User: How does a small protein grip a β-strand edge, where backbone groups need hydrogen-bond partners and greasy side chains lie among charged ones? My target is an acyl-CoA thioesterase from Alphaproteobacteria, and my binder has 94 residues.

Target: MPTPAQTSPRPEIPILEDYAHRVDRDIRFFDLDGVGHVNHAAVARYLEEGRLTYLDGINDPIKADPVFMLAHIAIDYLAQLHWPGTVTVGTRIARFGRSSVHWDQAVFHGGVCAAKARAVMVLADRTREASVPIPDHLRGQLTERGAGPRQQS

Starting binder: MDFPDLSDVPDDARLLSREPFPGDEDGDAYITTRAAERDGRTTLYKVLTVGDRRRLLEEVSFPADDPSQRASMASGIPDSVLEIARRDLRLLRR

Predicted complex (target, then binder):
Amino acid sequence: MPTPAQTSPRPEIPILEDYAHRVDRDIRFFDLDGVGHVNHAAVARYLEEGRLTYLDGINDPIKADPVFMLAHIAIDYLAQLHWPGTVTVGTRIARFGRSSVHWDQAVFHGGVCAAKARAVMVLADRTREASVPIPDHLRGQLTERGAGPRQQS
Amino acid sequence: MDFPDLSDVPDDARLLSREPFPGDEDGDAYITTRAAERDGRTTLYKVLTVGDRRRLLEEVSFPADDPSQRASMASGIPDSVLEIARRDLRLLRR
Repeated sequence: MPTPAQTSPRPEIPILEDYAHRVDRDIRFFDLDGVGHVNHAAVARYLEEGRLTYLDGINDPIKADPVFMLAHIAIDYLAQLHWPGTVTVGTRIARFGRSSVHWDQAVFHGGVCAAKARAVMVLADRTREASVPIPDHLRGQLTERGAGPRQQS
Repeated sequence: MDFPDLSDVPDDARLLSREPFPGDEDGDAYITTRAAERDGRTTLYKVLTVGDRRRLLEEVSFPADDPSQRASMASGIPDSVLEIARRDLRLLRR
């Protein structure tokens, strides 16, 4: 929740403690671009793995019908990542729509936030190509998985 | 909400490219890439356009002094985003 003192909008820089759900991934040599930095496409894949591990046991990306499908992504690349090393991907749900999950994610390396992202996934029928309202039981499972720092009193 | 409102794209965002939407049989849907620079950052917007209707598909920002990343980001819309956008084309043509 933003503070009232918003004189000039600035991107908020996430900290690792904002995320209860975290996954570690090794940076691989073939993740590098031609100048030796981690490719932006690799960062997008790390973010995807964060969402997929969040959904593990809740909605199978291969077998579920309806299934959550990515509909929109916005990524702010904040700092370069270097090989070798490990990233930690933090993933949380910012809100639900009727058929959508709105994700807030960040990629950390050595305590530094290298990227932050917002993503929208929609629950969609595979065969009829239509969005489907998220059932209460899935909302409950998703909420339970992501009990985050703001809930720790 | 499946897509962000186009109000997130600055009015002065510069058009970089315009490509036919893949598989569009009617030939009136395009993906445009637009760029804006603010506060030392470049933001690229990928926008589905049909006539005068628009839908923001993807947004990527990075430091403006890192120009090597701009070209690598120009074509990278995830396949799922394109598939969902394809389903929405009928609505945008209305």

Expert: It can supply a strand of its own and cover the neighboring nonpolar surface. All structures and binding effects discussed here are computed predictions, not laboratory measurements.

In the binder's fourth strand, Glu59 and Ser61 pair with the backbone of target Ile73, Ile75 and Tyr77. Binder Pro78 and the second helix that follows it cover a patch around target Met69, Leu70 and Ala71. Each mutant is compared with the parent, meaning the best binder so far.

User: What does E59W do? Binder Glu59 pairs with target Ile73 and Ile75, rests against Ala74 and forms a salt bridge to Arg118.

Expert: Predicted affinity falls sharply. No reliable bound arrangement emerges, so there are no new contacts to read. Tryptophan may be too bulky to fit where the two strands meet.

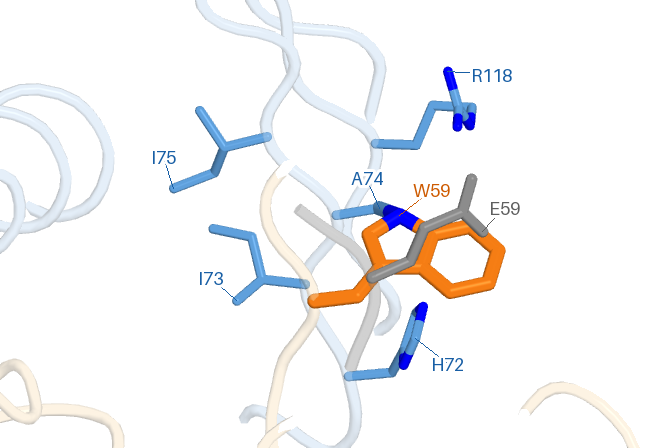
E59W near target Ile73, Ala74 and Arg118, with the old side chain gray, the new one orange and target residues blue. These views use one predicted model apiece and draw its polar contacts as dashes; the text follows the consensus of the predictions, so the two can differ.

User: And V60T with P78D? The binder's strand residue Val60 touches target Tyr77, and its loop residue Pro78 lies against target Leu70 and Ile73.

Expert: The mutant ranks about level with the parent, which is kept. Threonine still meets target Tyr77, while aspartate only grazes Ala44. The binder shifts, losing its second helix's hydrogen bonds to target Leu70 but adding packing there and at His72. These changes may offset each other.

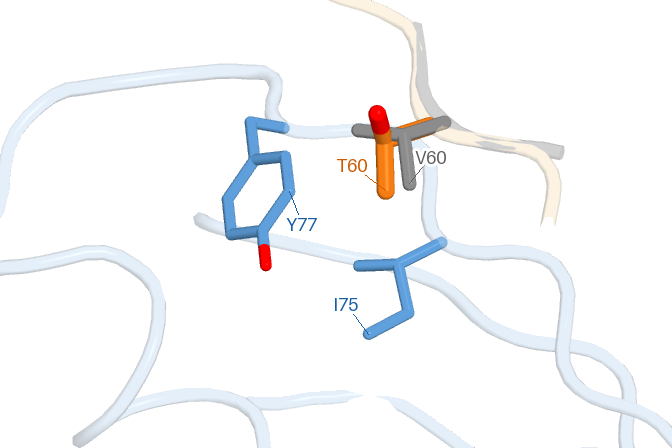
V60T beside target Ile75 and Tyr77.

User: Binder Met73, in the first helix, has no consistent target contact. What about M73L?

Expert: Predicted affinity is essentially unchanged, and the edit is not carried forward. Leucine reaches target His40, but an added contact evidently need not bring an advantage.

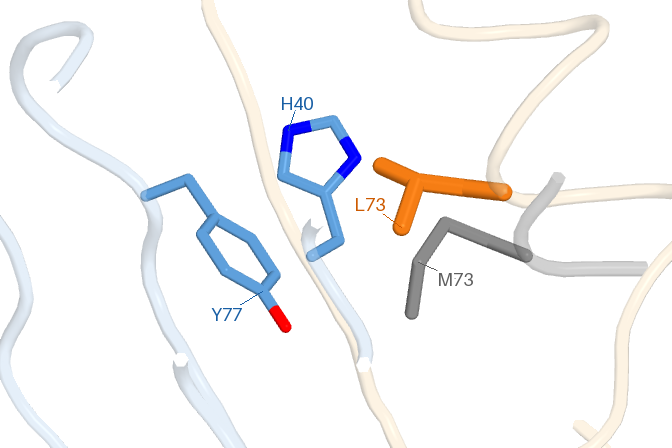
M73L near target His40 and Tyr77.

User: Suppose that methionine changes through M73G, together with E58D. Binder Glu58, in the fourth strand, leans on target Ile73.

Expert: This pair is expected to reduce affinity greatly, and the binder cannot be placed with confidence. Glycine may loosen the helix, and aspartate is shorter than glutamate and less suited to strands. Either could be responsible.

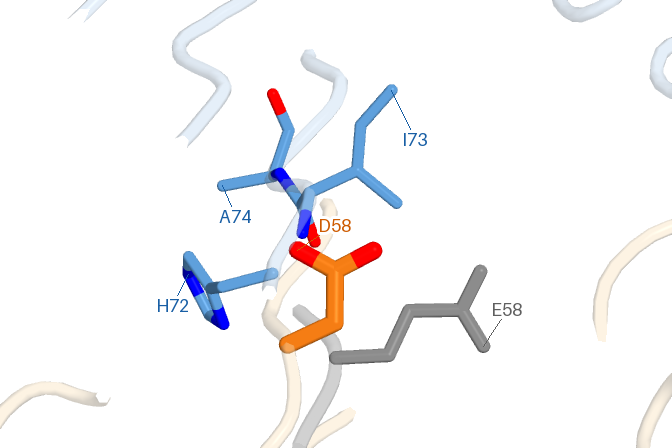
E58D laid onto the parent's pose, near target His72, Ile73 and Ala74.

User: How does E59Y fare, replacing the glutamate that pairs with the target strand and bridges to its Arg118?

Expert: It ranks lower. Tyrosine keeps the backbone pairing and the contact with target Ala74, without the salt bridge. The binder moves, gaining hydrogen bonds to target His40 and Asp33 while its Pro78 and Ser80 leave target Leu70. Accommodating an aromatic ring may force that move.

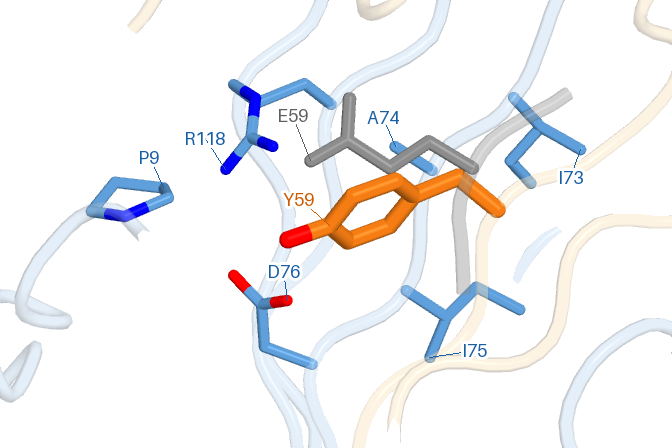
E59Y among target Ile73, Ala74, Ile75 and Arg118.

User: What about E83Y with I84R, in the second helix? Binder Glu83 touches target Met69 near the like-charged Glu129, and binder Ile84 contacts target Met69, Ala71 and Val122.

Expert: The ranking hardly moves, so the parent stays. Tyrosine finds no steady partner, and arginine lies against target Leu70. The shifted binder loses other contacts with that leucine, but its Leu57 gains backbone pairing with target Ile73. That pairing and the removal of charge repulsion may balance the lost packing.

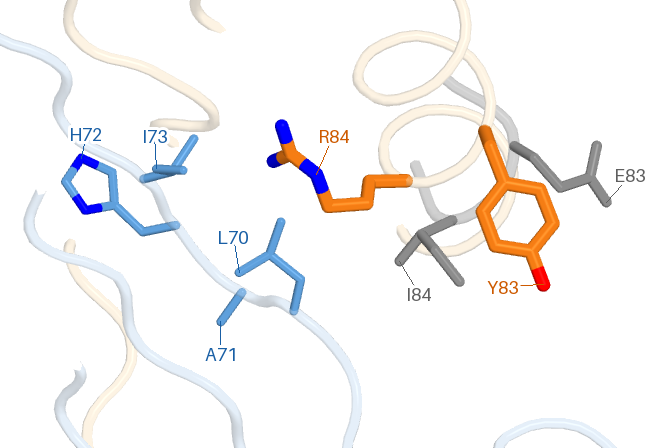
I84R and E83Y near target Leu70 and Ala71, with the parent laid onto the new pose.

User: And E59P, where the glutamate's backbone bonds to target Ile73 and Ile75?

Expert: The mutant ranks far lower, with no dependable pose. Proline lacks a backbone amide hydrogen and restricts the chain's geometry, so it probably breaks the strand pairing.

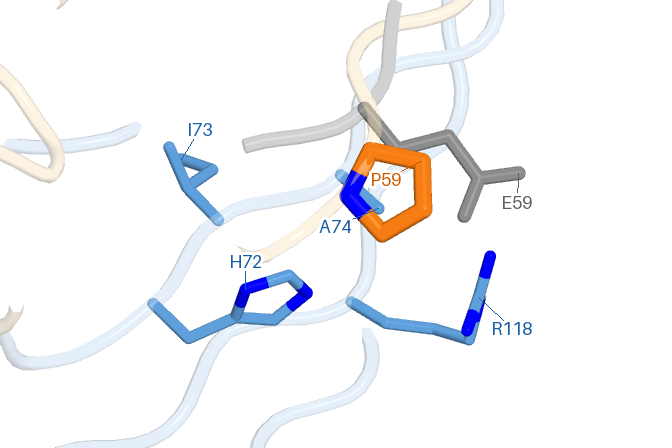
E59P laid onto the parent's pose, beside target Ile73, Ala74 and Arg118.

User: What happens with P4E plus E58D? Binder Pro4 is a loop residue without a steady contact, while binder Glu58 touches target Ile73.

Expert: Predicted affinity falls. The new glutamate hydrogen-bonds to target Ser100, His102 and the backbone of Arg98, but the aspartate only brushes His40 and Ile73. The binder shifts, and its Pro78 and Ser80 lose target Leu70. Both mutants containing E58D rank lower, which casts suspicion on that edit without isolating it.

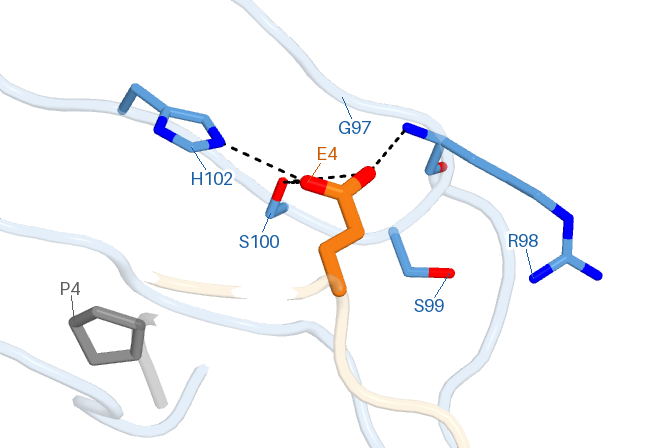
P4E near target Arg98, Ser100 and His102, with the parent laid onto the new pose.

User: Binder Ala71, in the first helix, makes no lasting contact. What does A71F do?

Expert: It is expected to enhance affinity, and this mutant becomes the parent. Phenylalanine settles against target Asp33, and binder Ser68 gains a hydrogen bond to target His37. The larger side chain probably reaches a loop that alanine cannot, widening the interface.

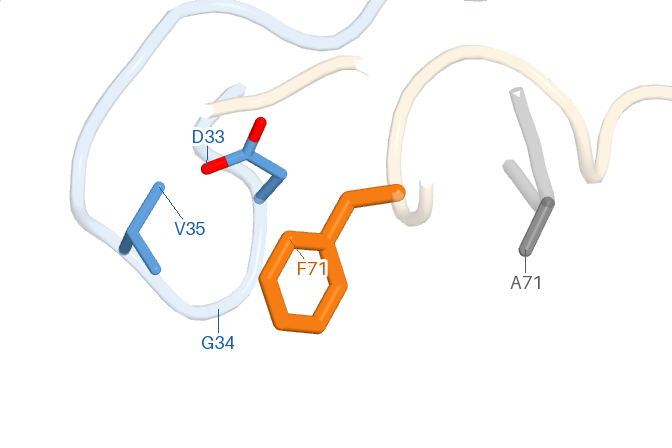
A71F beside target Asp33, Gly34 and Val35, with the earlier binder laid onto the new pose.

User: What about M1D with E59Q? Binder Met1 has no regular partner, and binder Glu59 still has its strand pairing and its salt bridge to target Arg118.

Expert: Predicted affinity rises, so both edits join A71F in the parent. Glutamine gives up the salt bridge but retains the pairing and the contact with target Ala74. The aspartate only skims target Arg98, though its negative charge may suit that neighborhood. This comparison alone cannot divide the credit.

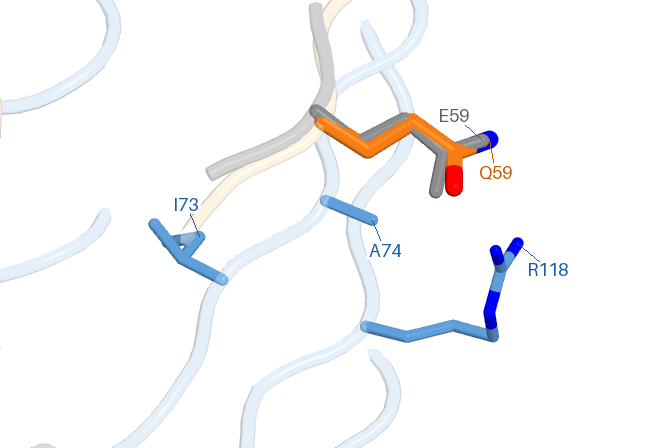
E59Q beside target Ile73, Ala74 and Arg118.

User: And L57V with S68R? In the fourth strand, binder Leu57 hydrogen-bonds through its backbone to target His72. Binder Ser68, in a loop, bonds to target Asp33 and His37 and touches His40.

Expert: This mutant ranks far below the parent. Valine makes only glancing contact with target His72 and Ile73, while arginine turns to Tyr77, Ala79 and Gln80. Binder Pro78 loses target Leu70 and Ile73. The arginine's new hydrogen bonds apparently cannot repay these losses, though either edit might cause them.

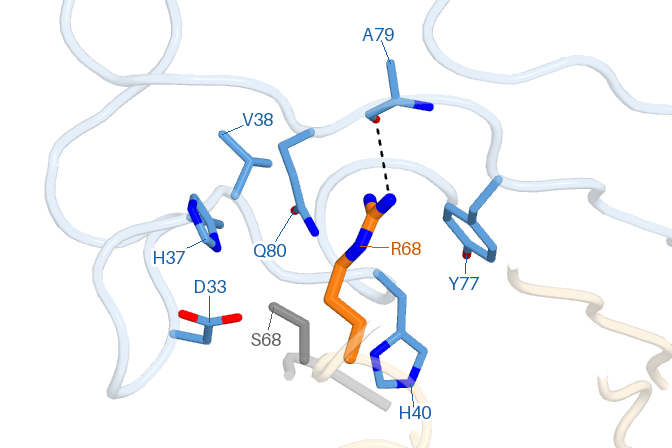
S68R among target Asp33, His37, Tyr77 and Gln80.

User: What if Q59E restores the glutamate? Binder Gln59 pairs with target Ile73 and Ile75 and touches Ala74.

Expert: Predicted affinity holds about steady, and the parent keeps glutamine. The salt bridge to target Arg118 returns with the pairing intact, so that bridge seems to contribute little. By inference, M1D is the likelier source of the earlier gain, although its faint contact hardly explains why.

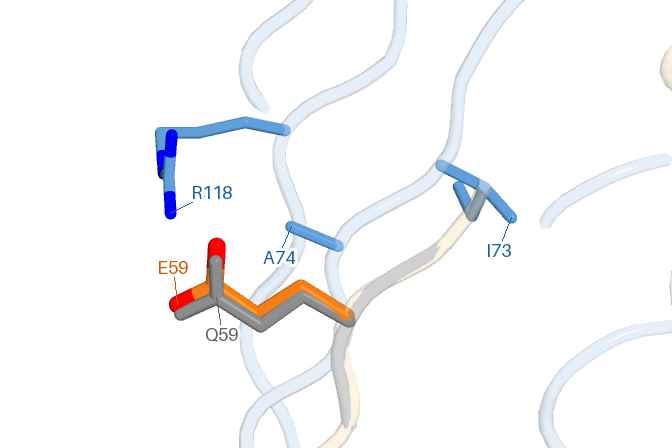
Q59E beside target Ile73, Ala74 and Arg118.

User: How about the loop edits S7L and P78F? Binder Ser7 has no stable contact, and binder Pro78 rests on target Leu70 and Ile73.

Expert: Together they are expected to reduce affinity. Leucine finds no partner, while phenylalanine occupies a different patch, made of target His40, Ala41, Ala44 and Ile75. The binder repositions, and its Phe62 and Asp66 lose target His40. The ring may be displacing existing contacts, but its effect is not isolated.

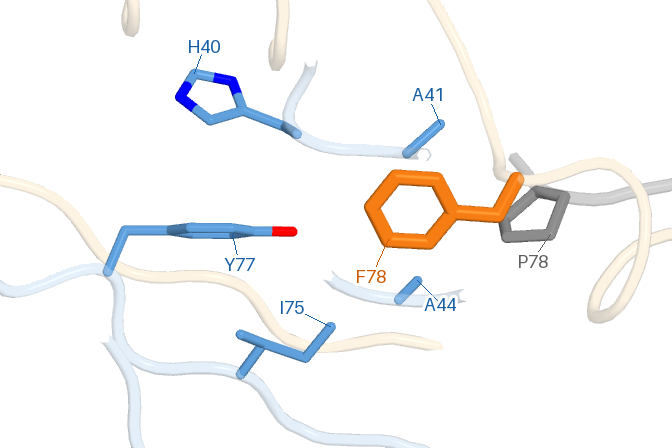
P78F near target His40, Ala41, Ala44 and Ile75, with the parent laid onto the new pose.

User: In this parent, binder Pro4 touches target His72 and Val120, and binder Glu58 touches target Ile73. What follows from P4E with E58P?

Expert: Predicted affinity falls steeply, and no credible complex emerges. A proline within the pairing strand plausibly distorts it, though losing the packing of binder Pro4 could also matter.

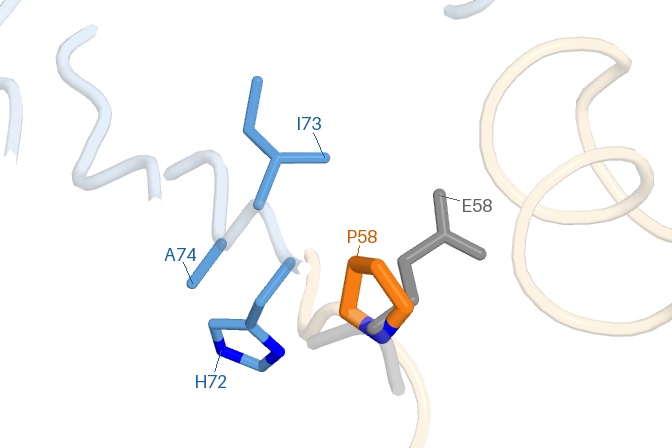
E58P near target His72, Ile73 and Ala74.

User: And P78V alone, replacing the proline that sits on target Leu70 and Ile73?

Expert: It ranks lower. Valine scarcely reaches target Ala44 and Ile73. Despite some gains elsewhere, binder Phe62 and Asp66 lose target His40, and binder Ser68 loses target Asp33. Proline may help shape this loop, but the contacts do not explain why aspartate is tolerated here alongside V60T.

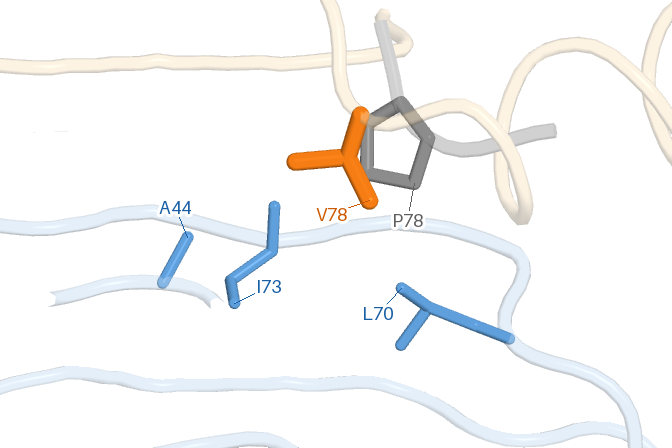
P78V near target Ala44, Leu70 and Ile73.

User: What about V60M with S61V? Binder Val60 touches target Tyr77, while binder Ser61 pairs with target Ile75 and Tyr77 and hydrogen-bonds to Asp76.

Expert: The pair is expected to reduce affinity by a large margin. Methionine spans target His40 and Tyr77, and valine keeps the backbone pairing but merely presses against Asp76. As the pose shifts, binder Arg41 and Leu57 lose hydrogen bonds to the target. Replacing a hydroxyl with hydrocarbon beside a carboxylate is probably costly, and methionine's length may add strain.

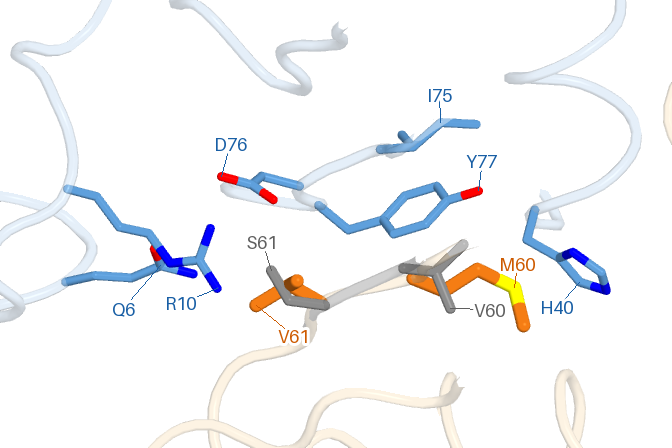
S61V and V60M beside target His40, Ile75, Asp76 and Tyr77.

User: And Q69K with S72Q, in the first helix? Binder Gln69 has no persistent contact, while binder Ser72 touches and hydrogen-bonds to target His40.

Expert: The mutant ranks higher and becomes the parent. The new glutamine keeps both interactions with target His40, and lysine has no steady partner. Binder Arg87 gains contact with target Arg128, while binder Asp66 loses its bond to target His40. These contacts do not clearly explain the gain. Glutamine suits helices better than serine does, but neither edit can be credited alone.

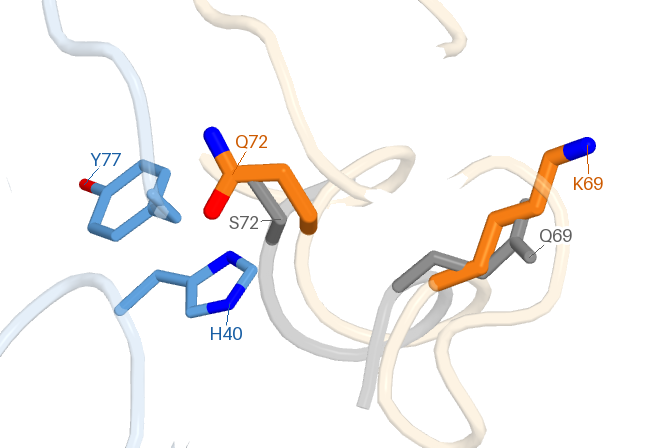
S72Q and Q69K with target His40 and Tyr77.

User: What do L57M and S68F do? Binder Leu57 now makes backbone hydrogen bonds to target His72 and Ile73, and binder Ser68 bonds to target Asp33.

Expert: Predicted affinity falls a long way. Methionine keeps the bond to target His72 but loses the pairing with Ile73, and phenylalanine meets Val35 instead of Asp33. Binder Gln72 loses its bond to target His40, and binder Pro78 leaves target Leu70 and Ile73. A small polar residue may fit best at binder position 68, although both bulky replacements come with an edit at 57.

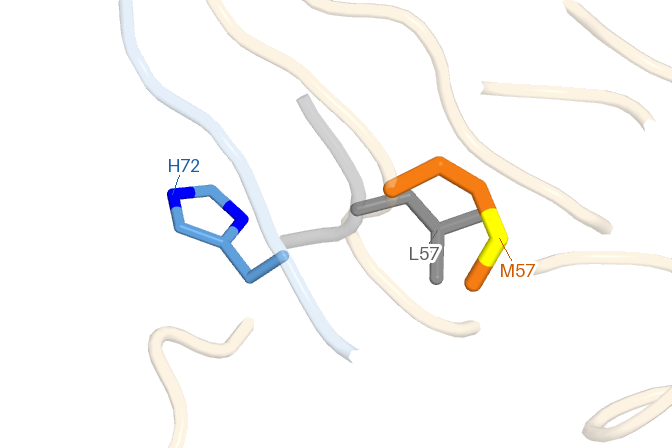
L57M beside target His72.

User: Which design is best overall, and what does this target want from a binder?

Expert: The best carries M1D, E59Q, Q69K, A71F and S72Q. It ranks far higher than the starting binder, and its interface is predicted with confidence.

Final binder: DDFPDLSDVPDDARLLSREPFPGDEDGDAYITTRAAERDGRTTLYKVLTVGDRRRLLEQVSFPADDPSKRFQMASGIPDSVLEIARRDLRLLRR

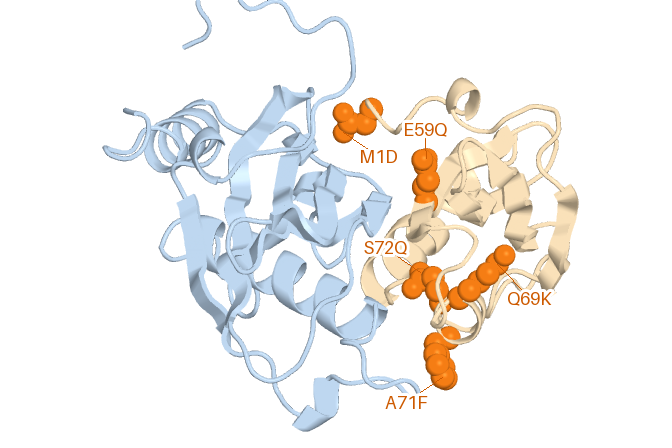
The whole final complex, with the target pale blue, the binder pale orange and side chains that differ from the start as orange spheres.

The predictions favor an undistorted strand in which binder Leu57, Gln59 and Ser61 pair with target Ile73, Ile75 and Tyr77. Binder position 59 takes glutamine or glutamate about equally well, and serine at 61 offers a hydroxyl to target Asp76.

On one flank, binder Pro78, Val81 and Ile84 cover the nonpolar patch around target Leu70, though some mutants rearrange this region at no predicted cost. On the other, the favored design has an aromatic Phe71 against target Asp33 and Gly34, a small polar Ser68 bonded to target Asp33, and a polar Gln72 at target His40. An acidic residue at the binder's N-terminus may also help.

The predictions argue against proline in the pairing strand, aromatic rings at binder position 59 and valine at 78. Paired edits suggest, less firmly, avoiding aspartate at 58, valine at 61 and bulky side chains at 68 or 78. The favored changes work around the edges of the interface while leaving the strand pairing in place.